Designing a minibinder for a cyanobacterial RCK C-terminal domain protein

The target is an RCK C-terminal domain-containing protein from Cyanophyceae.

Target sequence: MIDTLHGLLISEVAYGYGVVVVLHQTPPETATLMPSDDLLLAVGDRIVVLSSIEGLKRIEQGTIASPTWQVRINSALTKDSAFDGANVISRMSGYRLSGARELMNNLPQILPKPLYLHQAERLVRELKRSRVKAELIQPFYQQTGE

Starting binder sequence: MVKLILSEEDLKQIIEESKEMPPEEYDEEETVDEVYERFKGYLSEVEINEDGDWVIELDEDENLSYEFDEGLYLREFR

Predicted complex (target, then binder):
Amino acid sequence: MIDTLHGLLISEVAYGYGVVVVLHQTPPETATLMPSDDLLLAVGDRIVVLSSIEGLKRIEQGTIASPTWQVRINSALTKDSAFDGANVISRMSGYRLSGARELMNNLPQILPKPLYLHQAERLVRELKRSRVKAELIQPFYQQTGE
Amino acid sequence: MVKLILSEEDLKQIIEESKEMPPEEYDEEETVDEVYERFKGYLSEVEINEDGDWVIELDEDENLSYEFDEGLYLREFR
Repeated sequence: MIDTLHGLLISEVAYGYGVVVVLHQTPPETATLMPSDDLLLAVGDRIVVLSSIEGLKRIEQGTIASPTWQVRINSALTKDSAFDGANVISRMSGYRLSGARELMNNLPQILPKPLYLHQAERLVRELKRSRVKAELIQPFYQQTGE
Repeated sequence: MVKLILSEEDLKQIIEESKEMPPEEYDEEETVDEVYERFKGYLSEVEINEDGDWVIELDEDENLSYEFDEGLYLREFR
């Protein structure tokens, strides 16, 4: 398998390159459609992706993103918006619903879990549809004293 | 050669996932069903088998992409 893919989880390929992984196969085994996010790609494996040209180029060049983006949640318009926002957060960022509700009760707040760029962009967009104001924040750039 | 055998449900799941991933642009107002009907217009080399499943054969060489939507392609990597 191409060196830009082996050793990655399906989730890392999908979010890190911004593609949809449609099929995985370890020949001669039967191929799997929509493989699990936690499947580890190995040498000799095959995948099929659905992607824009830019995503194909990212895979070929190895320009993989890391989950370094943050989302700040500023406010919810109504109590119903806050409730809907918690459901969106739970669905799209892997928070348990109770944790997402606690976050929505303590606005404004930066989500502690860093996300991939595309994941974060979608989260902001879906929160906006629920009348929750949110914004994308680039990762904290920190010059630490070693 | 890679052979994809996709039900209508599989295709709709792939479409839903693609709306979550970045093309440079997407139409937030389109439903999965609307995108599915558009996909049917782009797939010239696809056959539907007796079970109603879509059968897509990908060449393992460089001519690998089928345009499923404006600027979205299927491609095999090994």

All structures here are computer models, so every effect on binding is predicted rather than measured.

What does S18L do in the binder's first helix? Predicted binding is improved. Serine only grazes the target's V20 and L50, whereas leucine rests against both, probably covering a nonpolar patch that the small polar side chain leaves open. Meanwhile, the salt bridge to target R122 passes from binder E20 to E17. This design becomes the current lead.

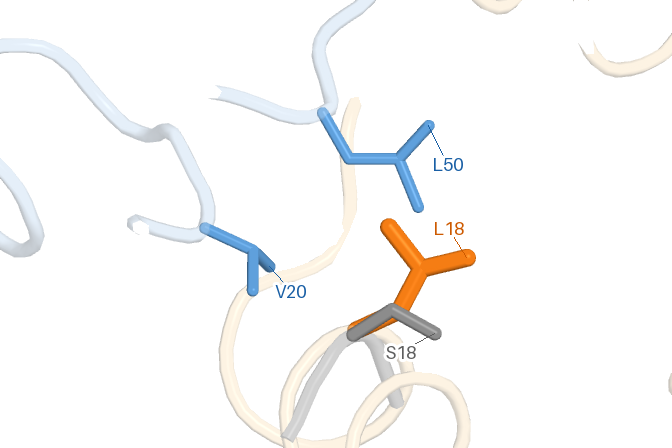
S18L beside target V20 and L50, with the old side chain in gray, the new one in orange and target residues in blue. Here and below, any dashes link polar atoms that lie close in one sampled model; the description keeps to bonds found in a majority of the models.

How does L18W/E20Y/G71Q compare? Predicted binding is essentially unchanged, so the lead stays. Tryptophan covers the same target pair as leucine. Also in the helix, Y20 still leans on target R122, but loses both glutamate's salt bridge to R125 and its like-charge encounter with E126. Loop position 71 remains at the fringe. Gains and losses may be cancelling.

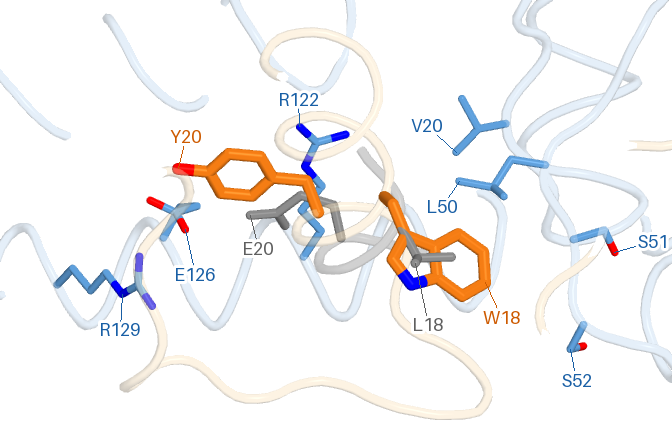
E20Y and L18W, with target residues including V20, L50, R122 and E126.

What about L58I, in the binder's second strand? It ranks about the same and is not kept. Leucine reaches the target's L23 and V48, and isoleucine only V48, which suggests that this particular contact with L23 is dispensable.

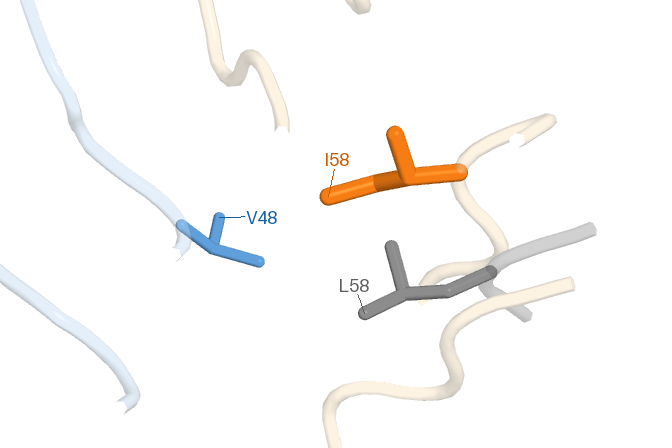
L58I near target V48, with the old binder laid onto the new pose.

Does V2F/Q13E/D53S make a difference? Computed binding holds level, and the lead stands. In the first strand, phenylalanine settles against target L23, R46 and V48, where valine has only glancing contacts. However, binder L4 loses target L23 and binder I14 loses M34, perhaps offsetting the gain. Helix position 13 stays against target M34, and loop position 53 makes no lasting contact with either side chain.

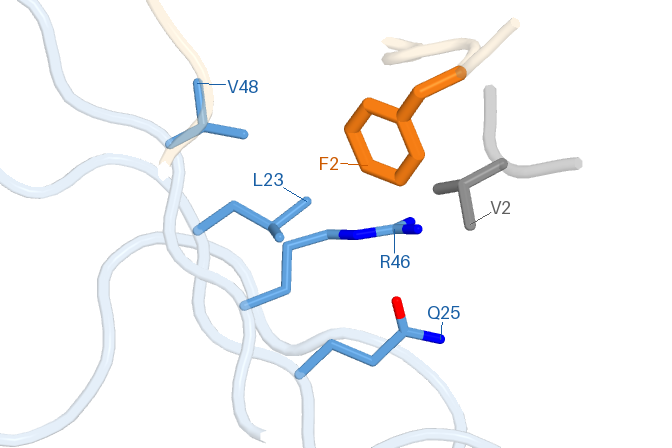
V2F among target L23, Q25, R46 and V48, with the old binder laid onto the new pose.

What happens with L18R? Predicted affinity is lower, and leucine stays. Arginine keeps the contact with target L50 but gives up V20, while binder E17 loses touch with target M34. A charged side chain is probably a poor match for this hydrophobic patch.

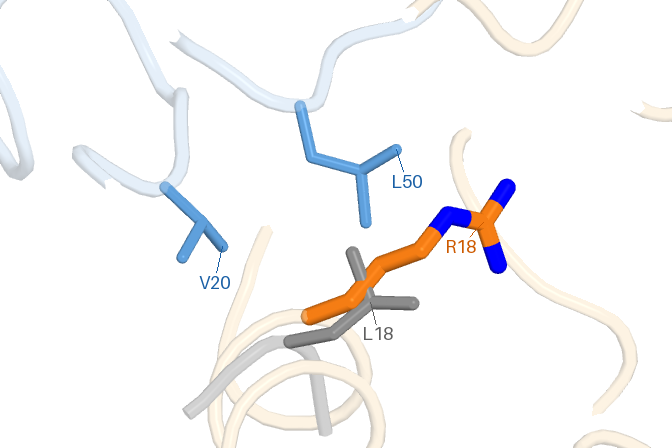
L18R next to target V20 and L50.

How does L4I/L18S/G71H fare? Computed binding goes down sharply, and the changes are discarded. The binder adopts a different pose: strand position 4 moves from target L23 to L50, while position 18 leaves V20 and L50 for L23 and a backbone hydrogen bond to R46. H71 remains peripheral. Undoing the first round's gain plausibly contributes, but the three effects cannot be separated.

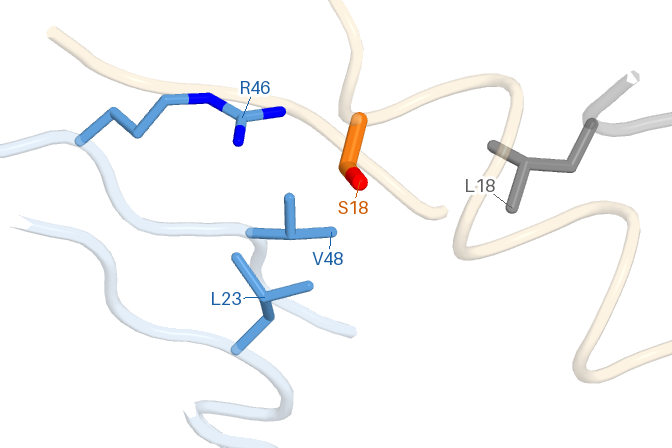
L18S with target L23, R46 and V48, the old binder laid onto the new pose.

And L18Q on its own? It ranks far worse, so the lead is retained. Glutamine still lies against target V20 and L50, so the contacts alone do not explain the size of the drop. A likely factor is the cost of taking a polar amide out of water and placing it against side chains that offer no hydrogen bonds.

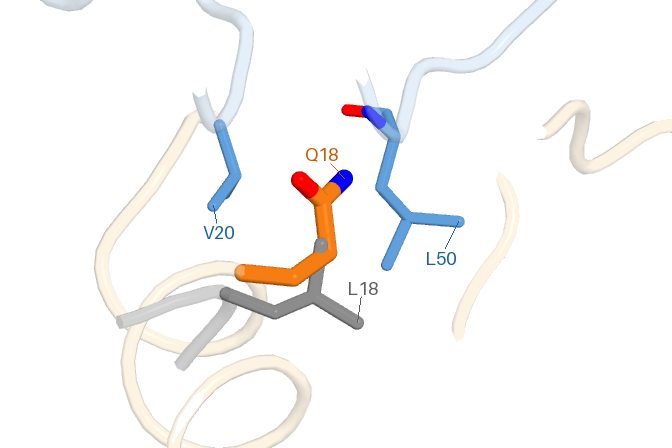
L18Q alongside target V20 and L50.

What is the effect of R75H, in the binder's fourth strand? Predicted affinity hardly moves, and arginine remains. Histidine preserves the backbone hydrogen bond with target V49 and the contact with L56, but loses the salt bridge to target E60. That charge pair appears to add little.

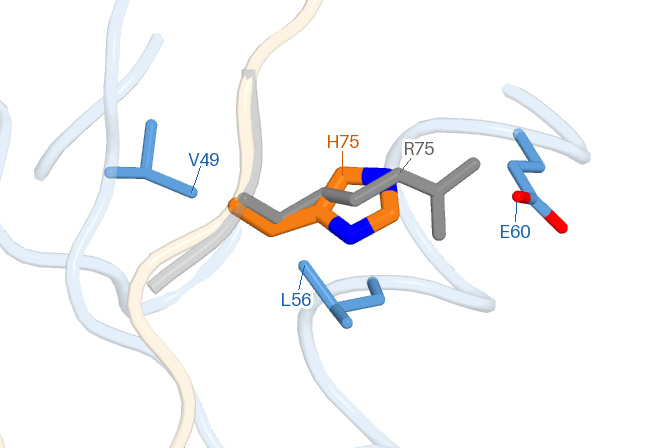
R75H with target V49, L56 and E60.

What follows from L4K, in the first strand? Predicted binding is greatly reduced, and the change is dropped. Lysine touches target L23 as leucine does, but binder L58 loses target V48. Placing a charge in this nonpolar setting may be costly in itself and may also unsettle the neighbouring packing.

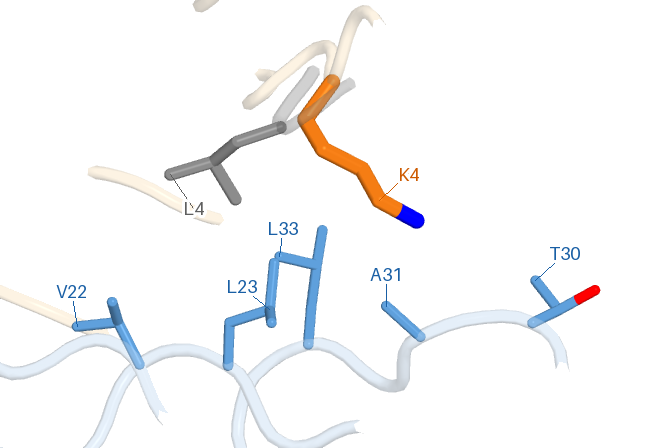
L4K near target V22, L23, T30, A31 and L33.

Where does E76Y leave the design? Computed binding goes up. In the fourth strand, glutamate forms a salt bridge with target R46 and touches V48; tyrosine instead lies against R46 and hydrogen-bonds to it. An aromatic ring can cover part of an arginine while its hydroxyl supplies a polar partner, which may be worth more here than the charge pair. Although binder I14 loses target M34, this becomes the current lead, carrying S18L/E76Y.

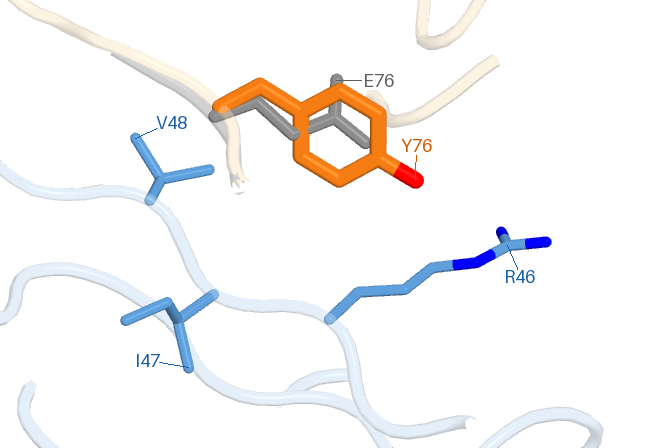
E76Y beside target R46, I47 and V48.

Does the loop change N63S matter? The design ranks about level with the lead and is set aside. Neither side chain has a persistent contact with the target. Elsewhere, binder V2 slips away from target L23 at no evident cost.

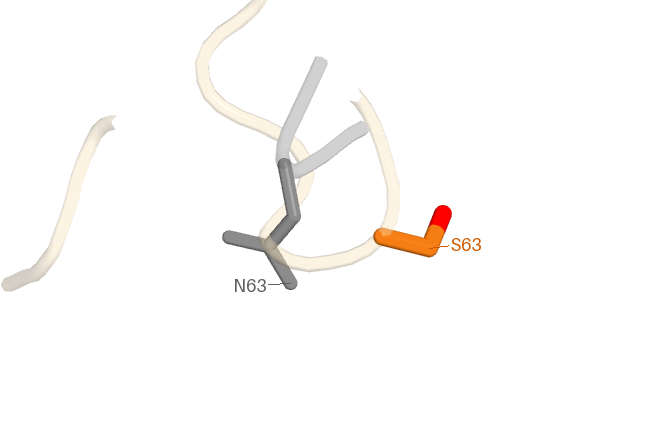
N63S, with no target residue close enough to be drawn.

What does Q13E do by itself? Predicted binding is effectively unchanged, so glutamine stays in this round. The two side chains are similar in shape, and both rest on target M34. The salt bridge from binder E60 to target R46 disappears without an apparent penalty.

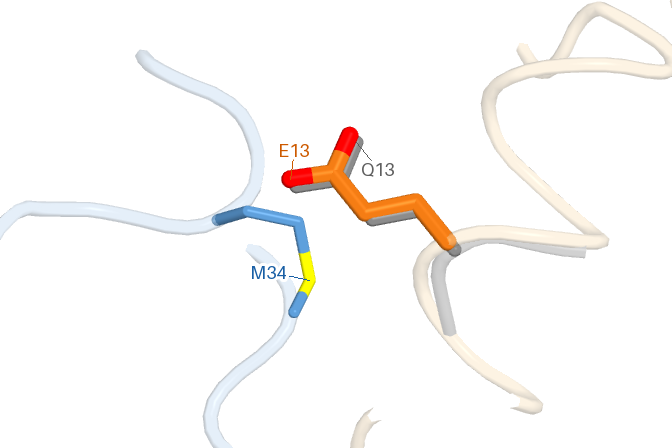
Q13E next to target M34.

How does the design respond to L6E? Predicted affinity is much lower, and the lead is kept. Leucine in the first strand sits against target L33; with glutamate, the binder can no longer be placed reliably. Replacing a hydrophobic contact with a charge is a plausible cause, though no dependable new contacts are available to check this.

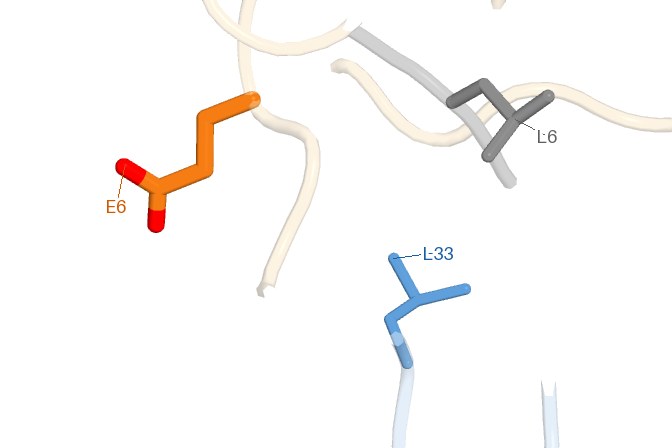
L6E near target L33, with the variant laid onto the earlier design's pose.

What comes of V2A/E17S/L18K? The combination ranks worse and is not adopted. Alanine loses valine's contact with target L23. In the helix, S17 keeps target V20 but loses M34 and the salt bridge to R122, and K18 merely brushes V20 and L50. Binder E20 also loses its salt bridge to target R125. The result fits the earlier charged and polar changes at 18, but no single change can be blamed.

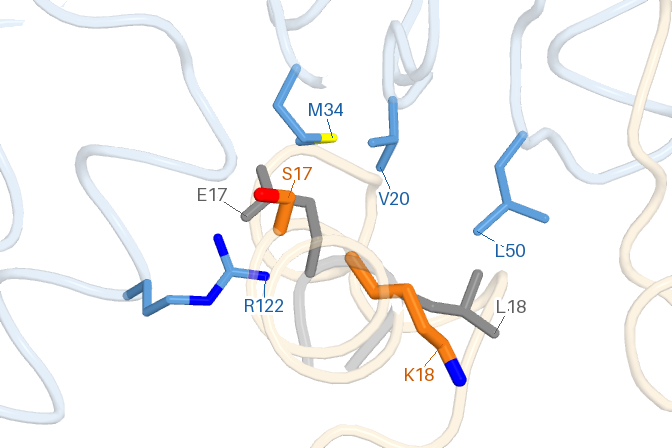
E17S and L18K with target V20, M34, L50 and R122.

What about V2P/L4A/L74R? Computed binding goes down steeply, and the lead is left as it is. Before the changes, binder V2 touches target L23, L4 touches V22 and L23, and L74 touches V48 and L50. Afterwards, the modelled placement is too uncertain to read. Proline can disrupt a strand, alanine removes hydrophobic bulk and arginine brings charge to a nonpolar surface, so any of them could contribute.

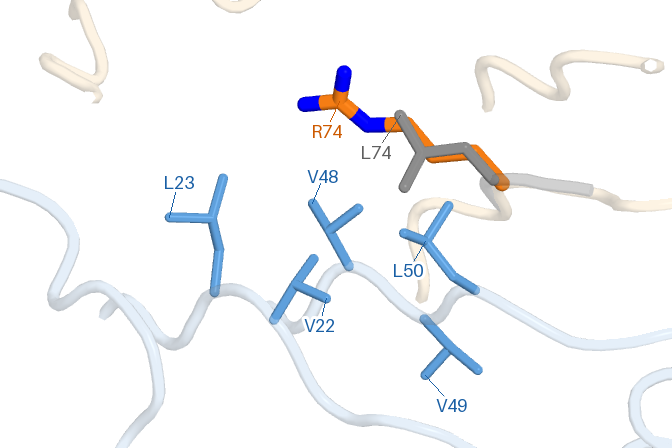
L74R with target V22, L23, V48, V49 and L50.

How does L74I compare with the lead? Predicted affinity is about the same, and leucine is retained. Isoleucine meets the same target residues, V48 and L50, with only minor reshuffling elsewhere. Either branched hydrophobic side chain seems to suit this strand position.

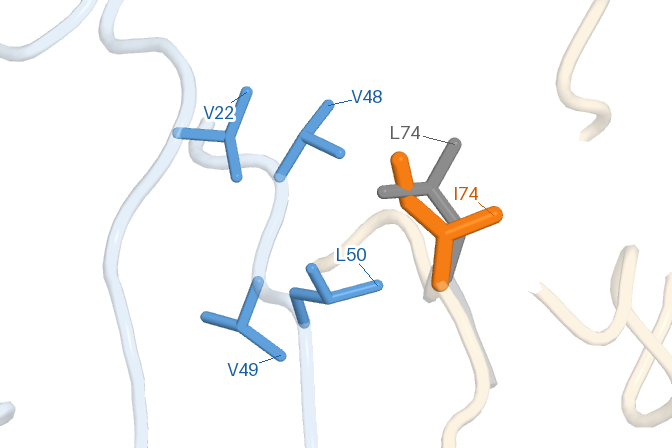
L74I near target V22, V48, V49 and L50.

What does Q13E/M21I/E25R bring? Predicted binding is improved, making this the current lead. In the loop after the helix, isoleucine keeps methionine's contacts with target A14 and Y15, and exchanges V20 and H118 for G18. R25 forms a salt bridge with target E54, where glutamate has no stable partner. Binder P22 gains target H118, I14 regains M34, and E13 stays against M34. Since Q13E alone is neutral, the gain probably comes from the loop changes, though neither is tested separately.

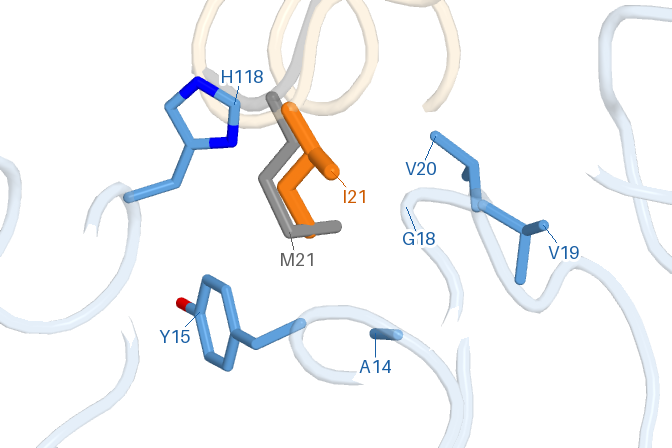
M21I among target A14, Y15, G18, V19, V20 and H118.

Does R78N, at the binder's C-terminus, shift the result? Computed binding is about the same, and arginine stays. Position 78 trades its contact with target R46 for a backbone hydrogen bond with target I2, apparently an even exchange.

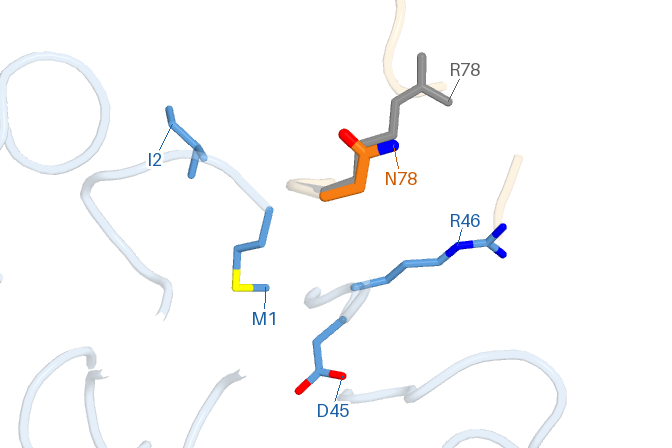
R78N with target M1, I2, D45 and R46.

The best design overall carries Q13E/S18L/M21I/E25R/E76Y. It ranks far better than the start, and its interface is predicted with confidence.

Final binder sequence: MVKLILSEEDLKEIIEELKEIPPERYDEEETVDEVYERFKGYLSEVEINEDGDWVIELDEDENLSYEFDEGLYLRYFR

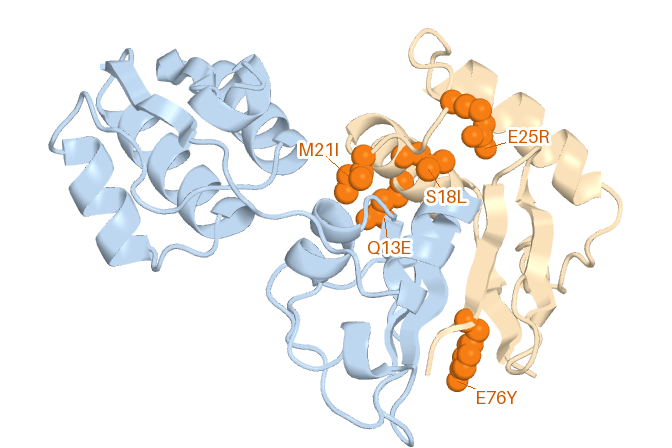
The final complex, with the target in pale blue, the binder in pale orange and side chains that differ from the start as orange spheres.

So what does this target want from a binder? The predictions favor hydrophobic cover for its nonpolar surface: binder L18 on target V20 and L50, L4 on V22 and L23, L6 on L33, and leucine or isoleucine at 74 on V48 and L50. The modelled interface also pairs the backbones of binder Y73, R75 and F77 with target S51, V49 and I47, with the F77 ring against target L5, V49, L56 and I59. That pairing persists from start to finish, although 73 and 77 are never varied.

Around this core, the predictions favor tyrosine over glutamate at binder position 76, facing target R46. They also favor I21 by target A14 and Y15 together with R25 opposite E54, as part of a joint change. Binder E17 and E20 form salt bridges with target R122 and R125, whose individual value is untested. Positions 13, 58, 63, 75 and 78 tolerate the single changes tried.

The changes to avoid are charged side chains at binder positions 4 and 6, and charged or polar ones at 18. Arginine at 74 is suspect too, though it appears only alongside other changes.